# Fitting a minibinder to a Desulfomonile tiedjei response regulator

How can a small protein grip a surface where aromatic rings and prolines lie among lysines, glutamates and an arginine? It must cover nonpolar patches without stranding polar groups or crowding like charges, and here it must do so across both helices and loops.

The target is a response regulator from Desulfomonile tiedjei with CheY-like receiver, AAA-type ATPase and DNA-binding domains; the sequence used may be a single domain. The binder is a 64-residue minibinder that presents two helices to it. All structures and binding changes below are computed predictions, not observations.

Target: MDDQSILEHKRLLVVDDEADVLDIIKEQFPNTIVITGQTFETALELIENENFDLAILDIMGVNGFELLKSCRARHLPAAMLTARAINVESINEAIREGAVSFLPKEELGRLPELVAEILTELEQGRTHWAKLFERFGSYFKNKLGITWKNLEKPQYPGYY

Starting binder: PSQEEIDAALAQGMDDMYNRMLQSVYDEVEEKGLSEEEGEALYNKRWDEMMEEFDRFAEEVENQ

Each step mutates the best design so far, which stays in place unless a variant ranks higher.

## The target's loops

Step 1. What does Y43R do in binder helix 2?

Result: Computed binding drops sharply, and the mutation is discarded. Tyr43 lies along the target's Lys153, Pro154, Gln155, Tyr156 and Pro157, and hydrogen-bonds to the Pro154 backbone. With arginine, the binder cannot be placed reliably. A flexible cation is probably a poor substitute for a flat ring against prolines, especially near a lysine.

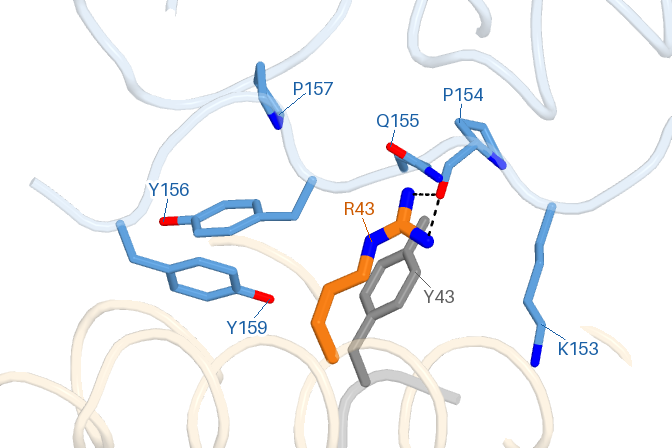
Y43R beside target residues Lys153 to Pro157 and Tyr159, with the old side chain gray, the new one orange and the target blue. Only one of the repeated predictions is pictured each time, with dashes for its possible hydrogen bonds; the discussion ignores those that don't recur across predictions.

Step 2. How does L22I/N44H, one mutation in each helix, compare?

Result: It ranks about level and is not kept. Ile22 meets the target's Arg126 and Pro157 as leucine does, and His44 retains asparagine's hydrogen bond to the target's Lys153 while resting against it. Binder Tyr18 gains contacts with target Arg126 and the Thr127 backbone, and binder Asp48 pairs with Lys153, but binder Val25 leaves target Tyr156. These extra contacts bring no net predicted benefit.

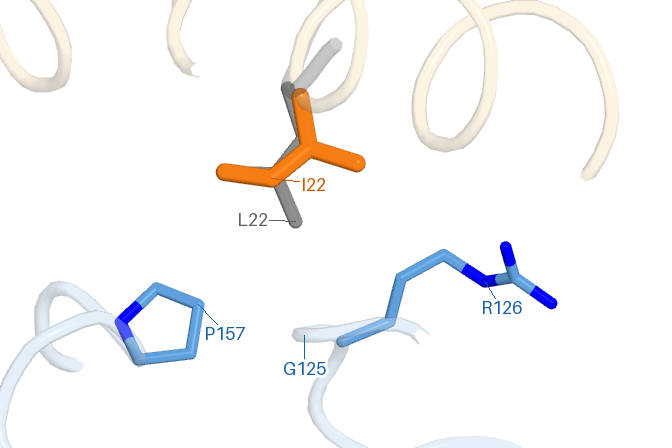
L22I with target Gly125, Arg126 and Pro157.

## Helix 1 and the surface around Trp148

Step 3. What follows from A11W in helix 1?

Result: Predicted affinity rises, and Trp11 is carried forward. Ala11 touches the target's Phe133 and Glu134, whereas tryptophan spans Phe133, Gly137, Thr147, Trp148 and Leu151. Glycine's lack of a side chain plausibly leaves room for the indole to bridge the target's helix and loop. At Trp148, binder Ala58 makes contact as binder Met14 recedes.

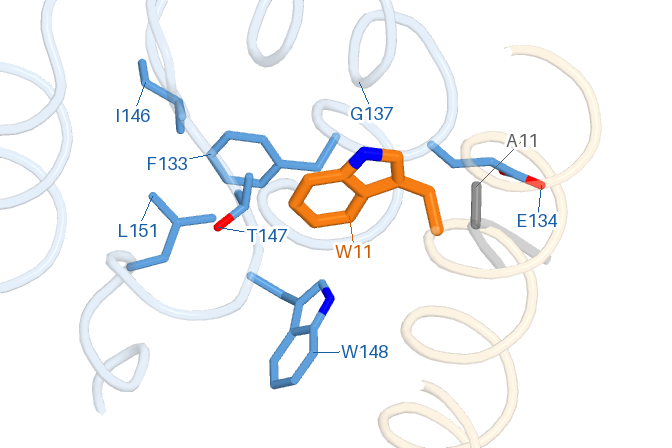
A11W among target Phe133, Glu134, Gly137, Thr147, Trp148 and Leu151.

Step 4. Does W11M/A58T help or hurt?

Result: The pair is expected to hurt, so it is dropped. Of tryptophan's target partners, Met11 keeps only Gly137, and position 58 shifts from the target's Trp148 to Lys149. Binder Met14 returns to Trp148, while binder Glu40 loses target Tyr159. Reduced nonpolar coverage is a likely cause, though either mutation could contribute.

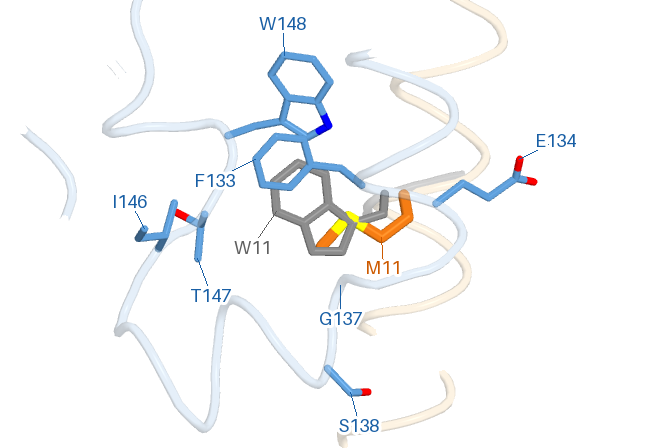
W11M near target Phe133, Gly137, Thr147 and Trp148.

Step 5. What about Q12M, next along helix 1?

Result: Computed binding goes down, and Gln12 stays. Its amide hydrogen-bonds to the target's Glu134, which methionine only grazes. That carboxylate probably favors a hydrogen-bond donor over a nonpolar neighbor. Binder Glu36 and Glu40 also lose the distant target Tyr159, so the cost may not be wholly local.

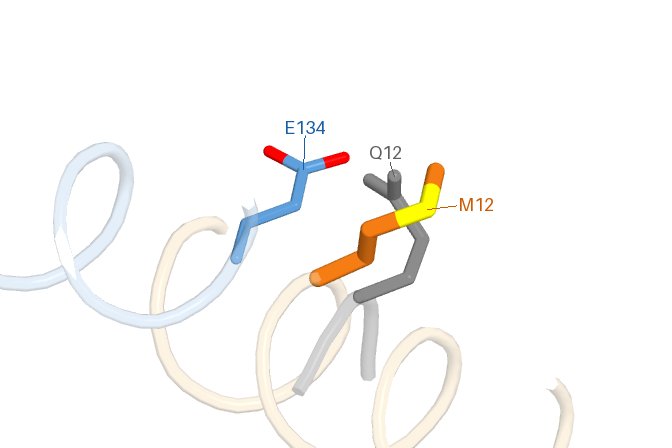
Q12M next to target Glu134.

Step 6. Does L10V in the same helix matter?

Result: Predicted affinity is essentially unchanged, and Leu10 remains. Leucine only brushes the target's Trp148, while valine sits against it. Both are aliphatic, and the fuller contact apparently adds little.

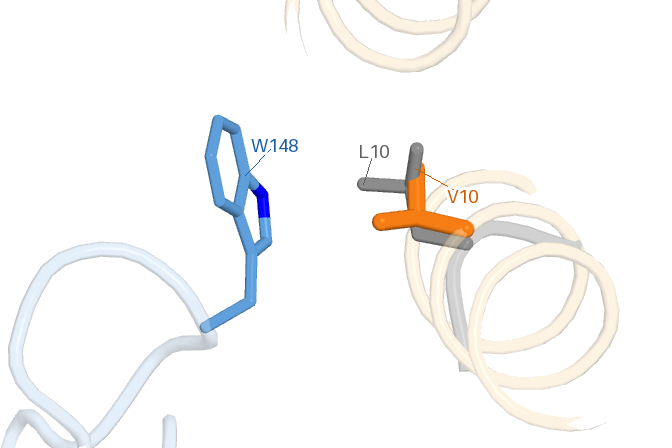
L10V beside target Trp148.

## Across both binder helices

Step 7. How does E4D/Y43L fare?

Result: It brings a large predicted loss and is set aside, with no dependable structure for the complex. Glu4, in helix 1, has only a glancing contact with the target's Ser138, while Tyr43 covers the loop around Pro154. Leucine has neither the ring nor the hydroxyl, making it the likelier cause, although the two mutations are not separated.

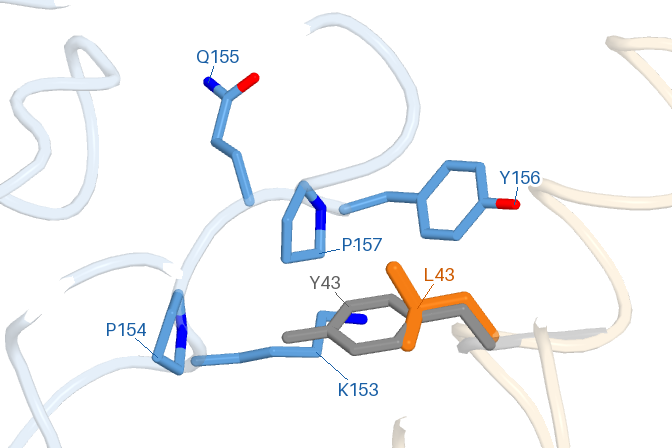
Y43L, laid onto the earlier design's pose, with target Lys153 to Pro157.

Step 8. What does the charge reversal E36K do in helix 2?

Result: The ranking holds about steady, and the mutation is not adopted. Glutamate and lysine both lean against the target's Tyr159, suggesting that this contact depends little on the sign of the charge. Binder Asn19 also gains a hydrogen bond to target Arg126, without evident benefit.

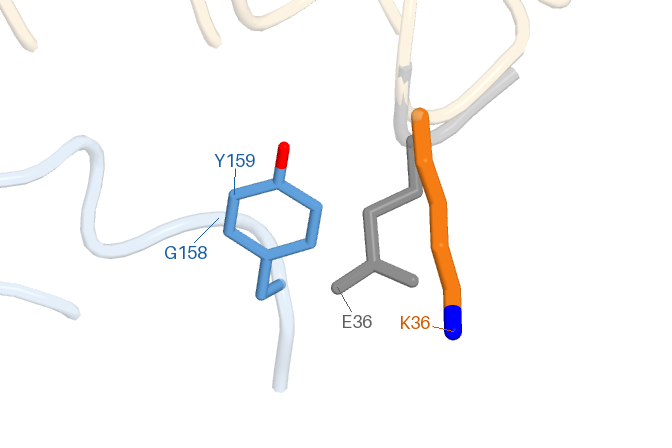
E36K with target Gly158 and Tyr159.

Step 9. Where does W11F/D55L rank?

Result: It ranks far lower and is discarded. In the best design so far, Trp11 and helix 2's Asp55 both touch the target's Trp148; the variant's placement is too uncertain to read. Phenylalanine may be too small to bridge helix and loop, but losing the polar side chain at 55 could also matter.

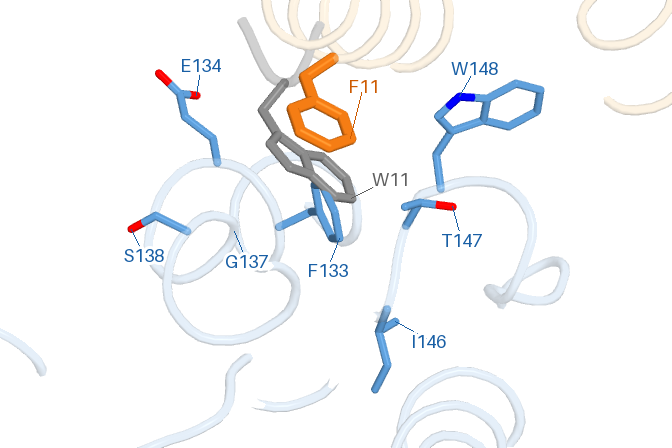
W11F near target Phe133, Gly137, Thr147 and Trp148.

Step 10. What is the effect of W11V alone?

Result: Predicted affinity falls, so tryptophan stays. Valine retains the target's Phe133 and Trp148 but misses Gly137, Thr147 and Leu151. Binder Asp15 loses its salt bridge to target Lys131, and binder Glu40 its hydrogen bond to target Tyr159. New contacts from binder Met14, Tyr18 and Trp47 do not compensate. This single mutation supports the inference that position 11 needs tryptophan's reach.

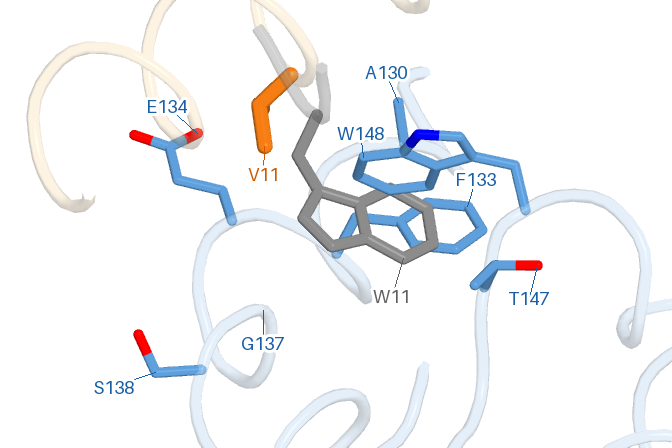
W11V with target Ala130, Phe133, Gly137, Thr147 and Trp148.

Step 11. What happens with D7N/Y43F?

Result: This is a predicted loss, and neither mutation is kept. Neutral Asn7, in helix 1, gives up aspartate's salt bridge to the target's Lys141 and hardly reaches it. Phe43 still lines the target from Pro154 to Pro157, but loses Lys153 and, lacking a hydroxyl, the backbone hydrogen bond. Either missing polar link could explain the decline.

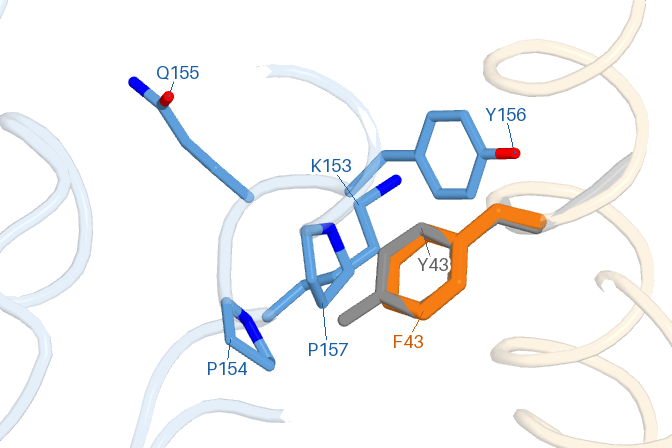
Y43F along target Lys153 to Pro157.

Step 12. How does Y43F/F54Y compare?

Result: Computed binding goes down steeply, and the variant is rejected with no trustworthy binding geometry. It removes the hydroxyl from Tyr43 and adds one to Phe54, which rests against the target's Trp148. Since Phe43 allowed a defined complex in step 11, suspicion falls on Tyr54 or the combination, perhaps because the added hydroxyl lacks room or a partner.

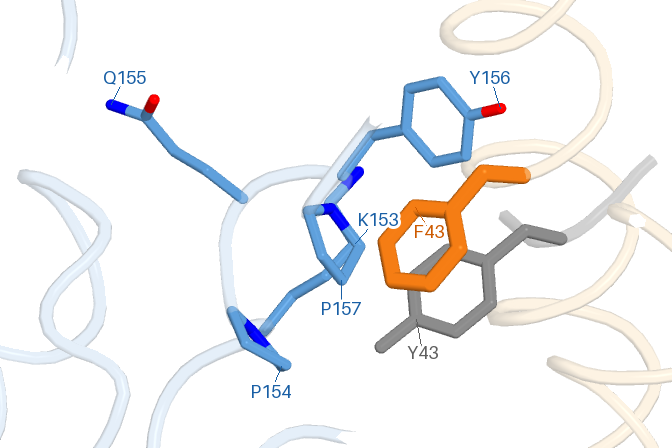
Y43F beside target Lys153, Pro154, Gln155, Tyr156 and Pro157.

Step 13. What comes of W11F/W47F?

Result: The pair is expected to hurt greatly and is abandoned; again, the binder's position is unresolved. Both rings shrink, one facing the target's Phe133 and Trp148, the other, on helix 2, facing Lys153 and Pro154. Both Phe11 variants rank far lower, which makes that mutation suspect, but it is never tested alone.

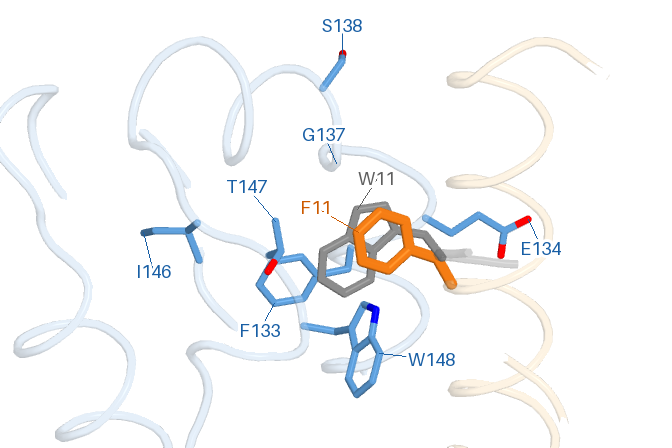
W11F with target Phe133, Glu134, Gly137, Thr147 and Trp148.

## Near Ala130 and Trp148

Step 14. How does M14F/D55S, spanning both helices, fare?

Result: It is a predicted gain and becomes the best design so far. Met14 only skims the target's Trp148, whereas Phe14 settles against Ala130. Ser55 preserves aspartate's contact with Trp148 without the charge. Better nonpolar coverage, removal of a carboxylate beside the ring, or both may help. The gain comes despite binder Glu40 losing its contact and hydrogen bond with target Tyr159.

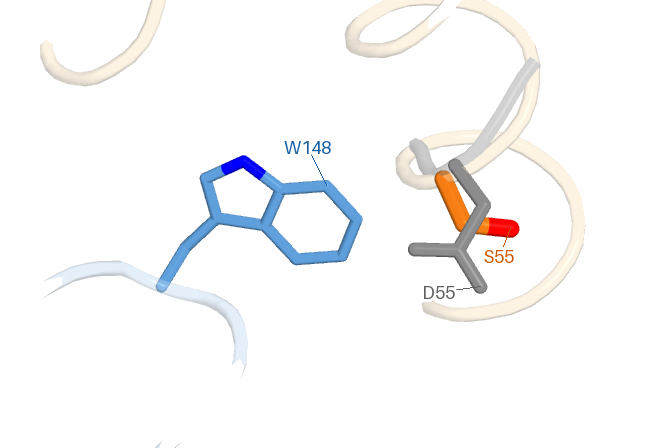
D55S beside target Trp148.

Step 15. What does A58F do in helix 2?

Result: The design ranks lower, and Ala58 is retained. Phenylalanine keeps alanine's contact with the target's Trp148 and adds Lys149, while binder Glu40 regains its hydrogen bond to target Tyr159. The contacts do not explain the loss, though the position may simply suit a small side chain.

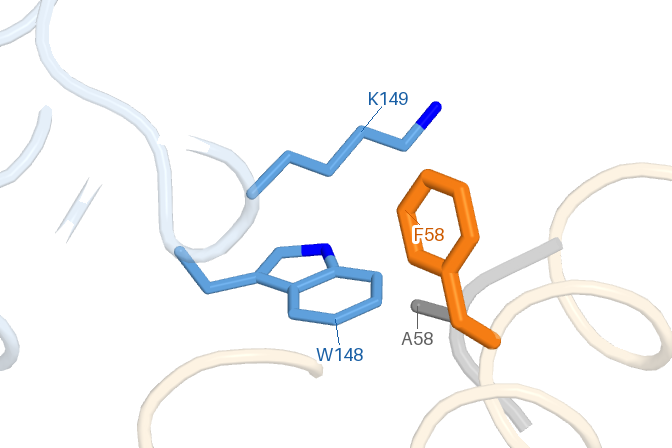
A58F with target Trp148 and Lys149.

## The charged face and the Tyr159 edge

Step 16. What follows from D15K in helix 1?

Result: Computed binding goes up, and Lys15 is carried forward. Asp15 touches the target's Ala130 and forms a salt bridge with Lys131, but sits near the like-charged Glu134. Lysine pairs with Glu134 instead and lies against Ala130, Lys131 and Glu134. Relieving the acid–acid repulsion while adding a longer hydrocarbon stem probably outweighs the lost pairing.

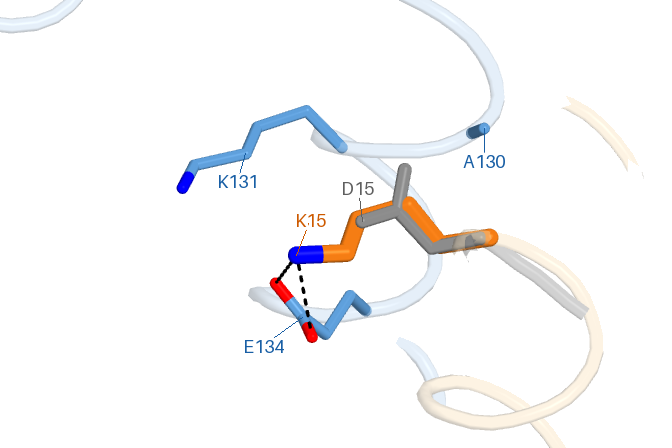
D15K with target Ala130, Lys131 and Glu134.

Step 17. Where does N19D/E36Y rank?

Result: It ranks higher, and both mutations are kept. Asp19, in helix 1, turns asparagine's simple contact with the target's Arg126 into a salt bridge, although it lies near the acidic Glu121. Tyr36 extends glutamate's contact with the target's Tyr159 to Tyr156 and Gly158, a surface plausibly suited to a flat ring. Either mutation could supply the gain, which survives the loss of binder Lys15's salt bridge to Glu134.

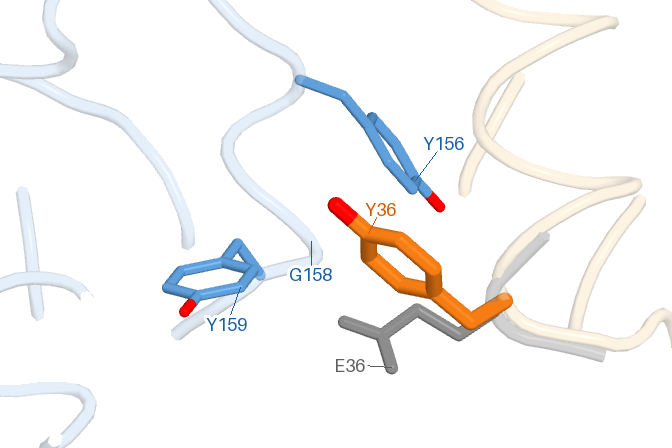
E36Y with target Tyr156, Gly158 and Tyr159.

Step 18. What does D7E change in helix 1?

Result: Computed binding stays about the same, so Asp7 remains. Glutamate preserves the salt bridge to the target's Lys141 and also reaches Ser138, while binder Met51 gains contact with target Trp148. Either acid appears able to serve the lysine.

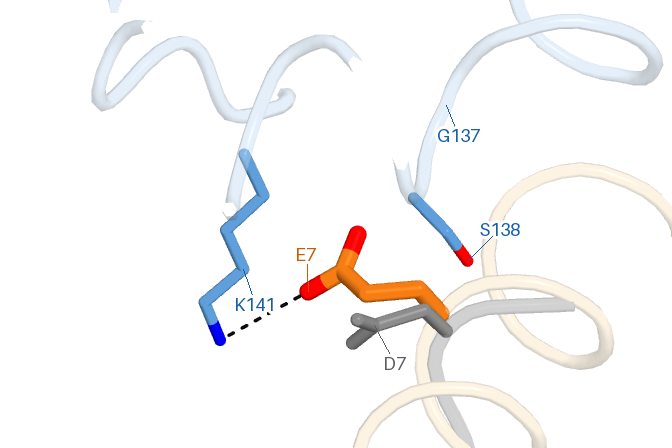
D7E with target Gly137, Ser138 and Lys141.

## What this target wants from a binder

The best design overall comes from step 17 and carries A11W/M14F/D15K/N19D/E36Y/D55S. It ranks far higher than the starting binder, and its interface is predicted with confidence.

Final binder: PSQEEIDAALWQGFKDMYDRMLQSVYDEVEEKGLSYEEGEALYNKRWDEMMEEFSRFAEEVENQ

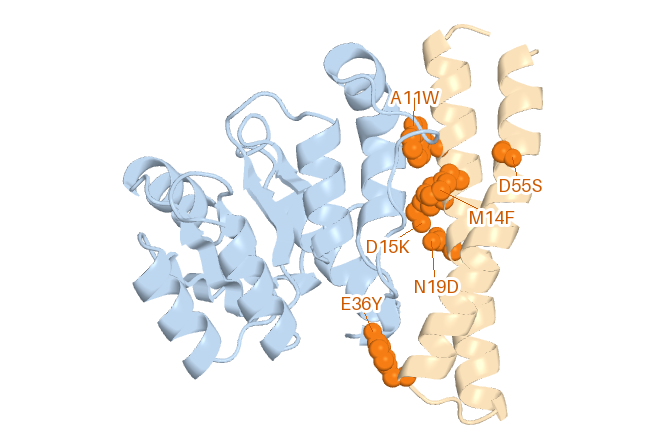
The final complex, with the target pale blue, the binder pale orange and side chains that differ from the start shown as orange spheres.

The predictions favor two aromatic anchors on the binder. Trp11 bridges the target's Phe133 and Gly137 to the loop around Trp148, and Tyr43 lines Lys153 to Pro157 while bonding to the backbone. Around them, binder Trp47 covers Lys153 and Pro154, and binder Phe54, Ser55 and Ala58 border Trp148. Binder Phe14 over Ala130 and Tyr36 by Tyr159 also feature, though each arrives with a second mutation.

Among the binder's polar positions, the predictions favor a hydrogen-bond donor at 12 and lysine at 15 near the target's Glu134. An acid at 7 facing Lys141 and another at 19 facing Arg126 fit too, on less direct evidence.

They disfavor smaller side chains at 11, replacing Tyr43, methionine at 12 and phenylalanine at 58. Extra contacts alone are a poor guide, since several variants add them with no predicted gain.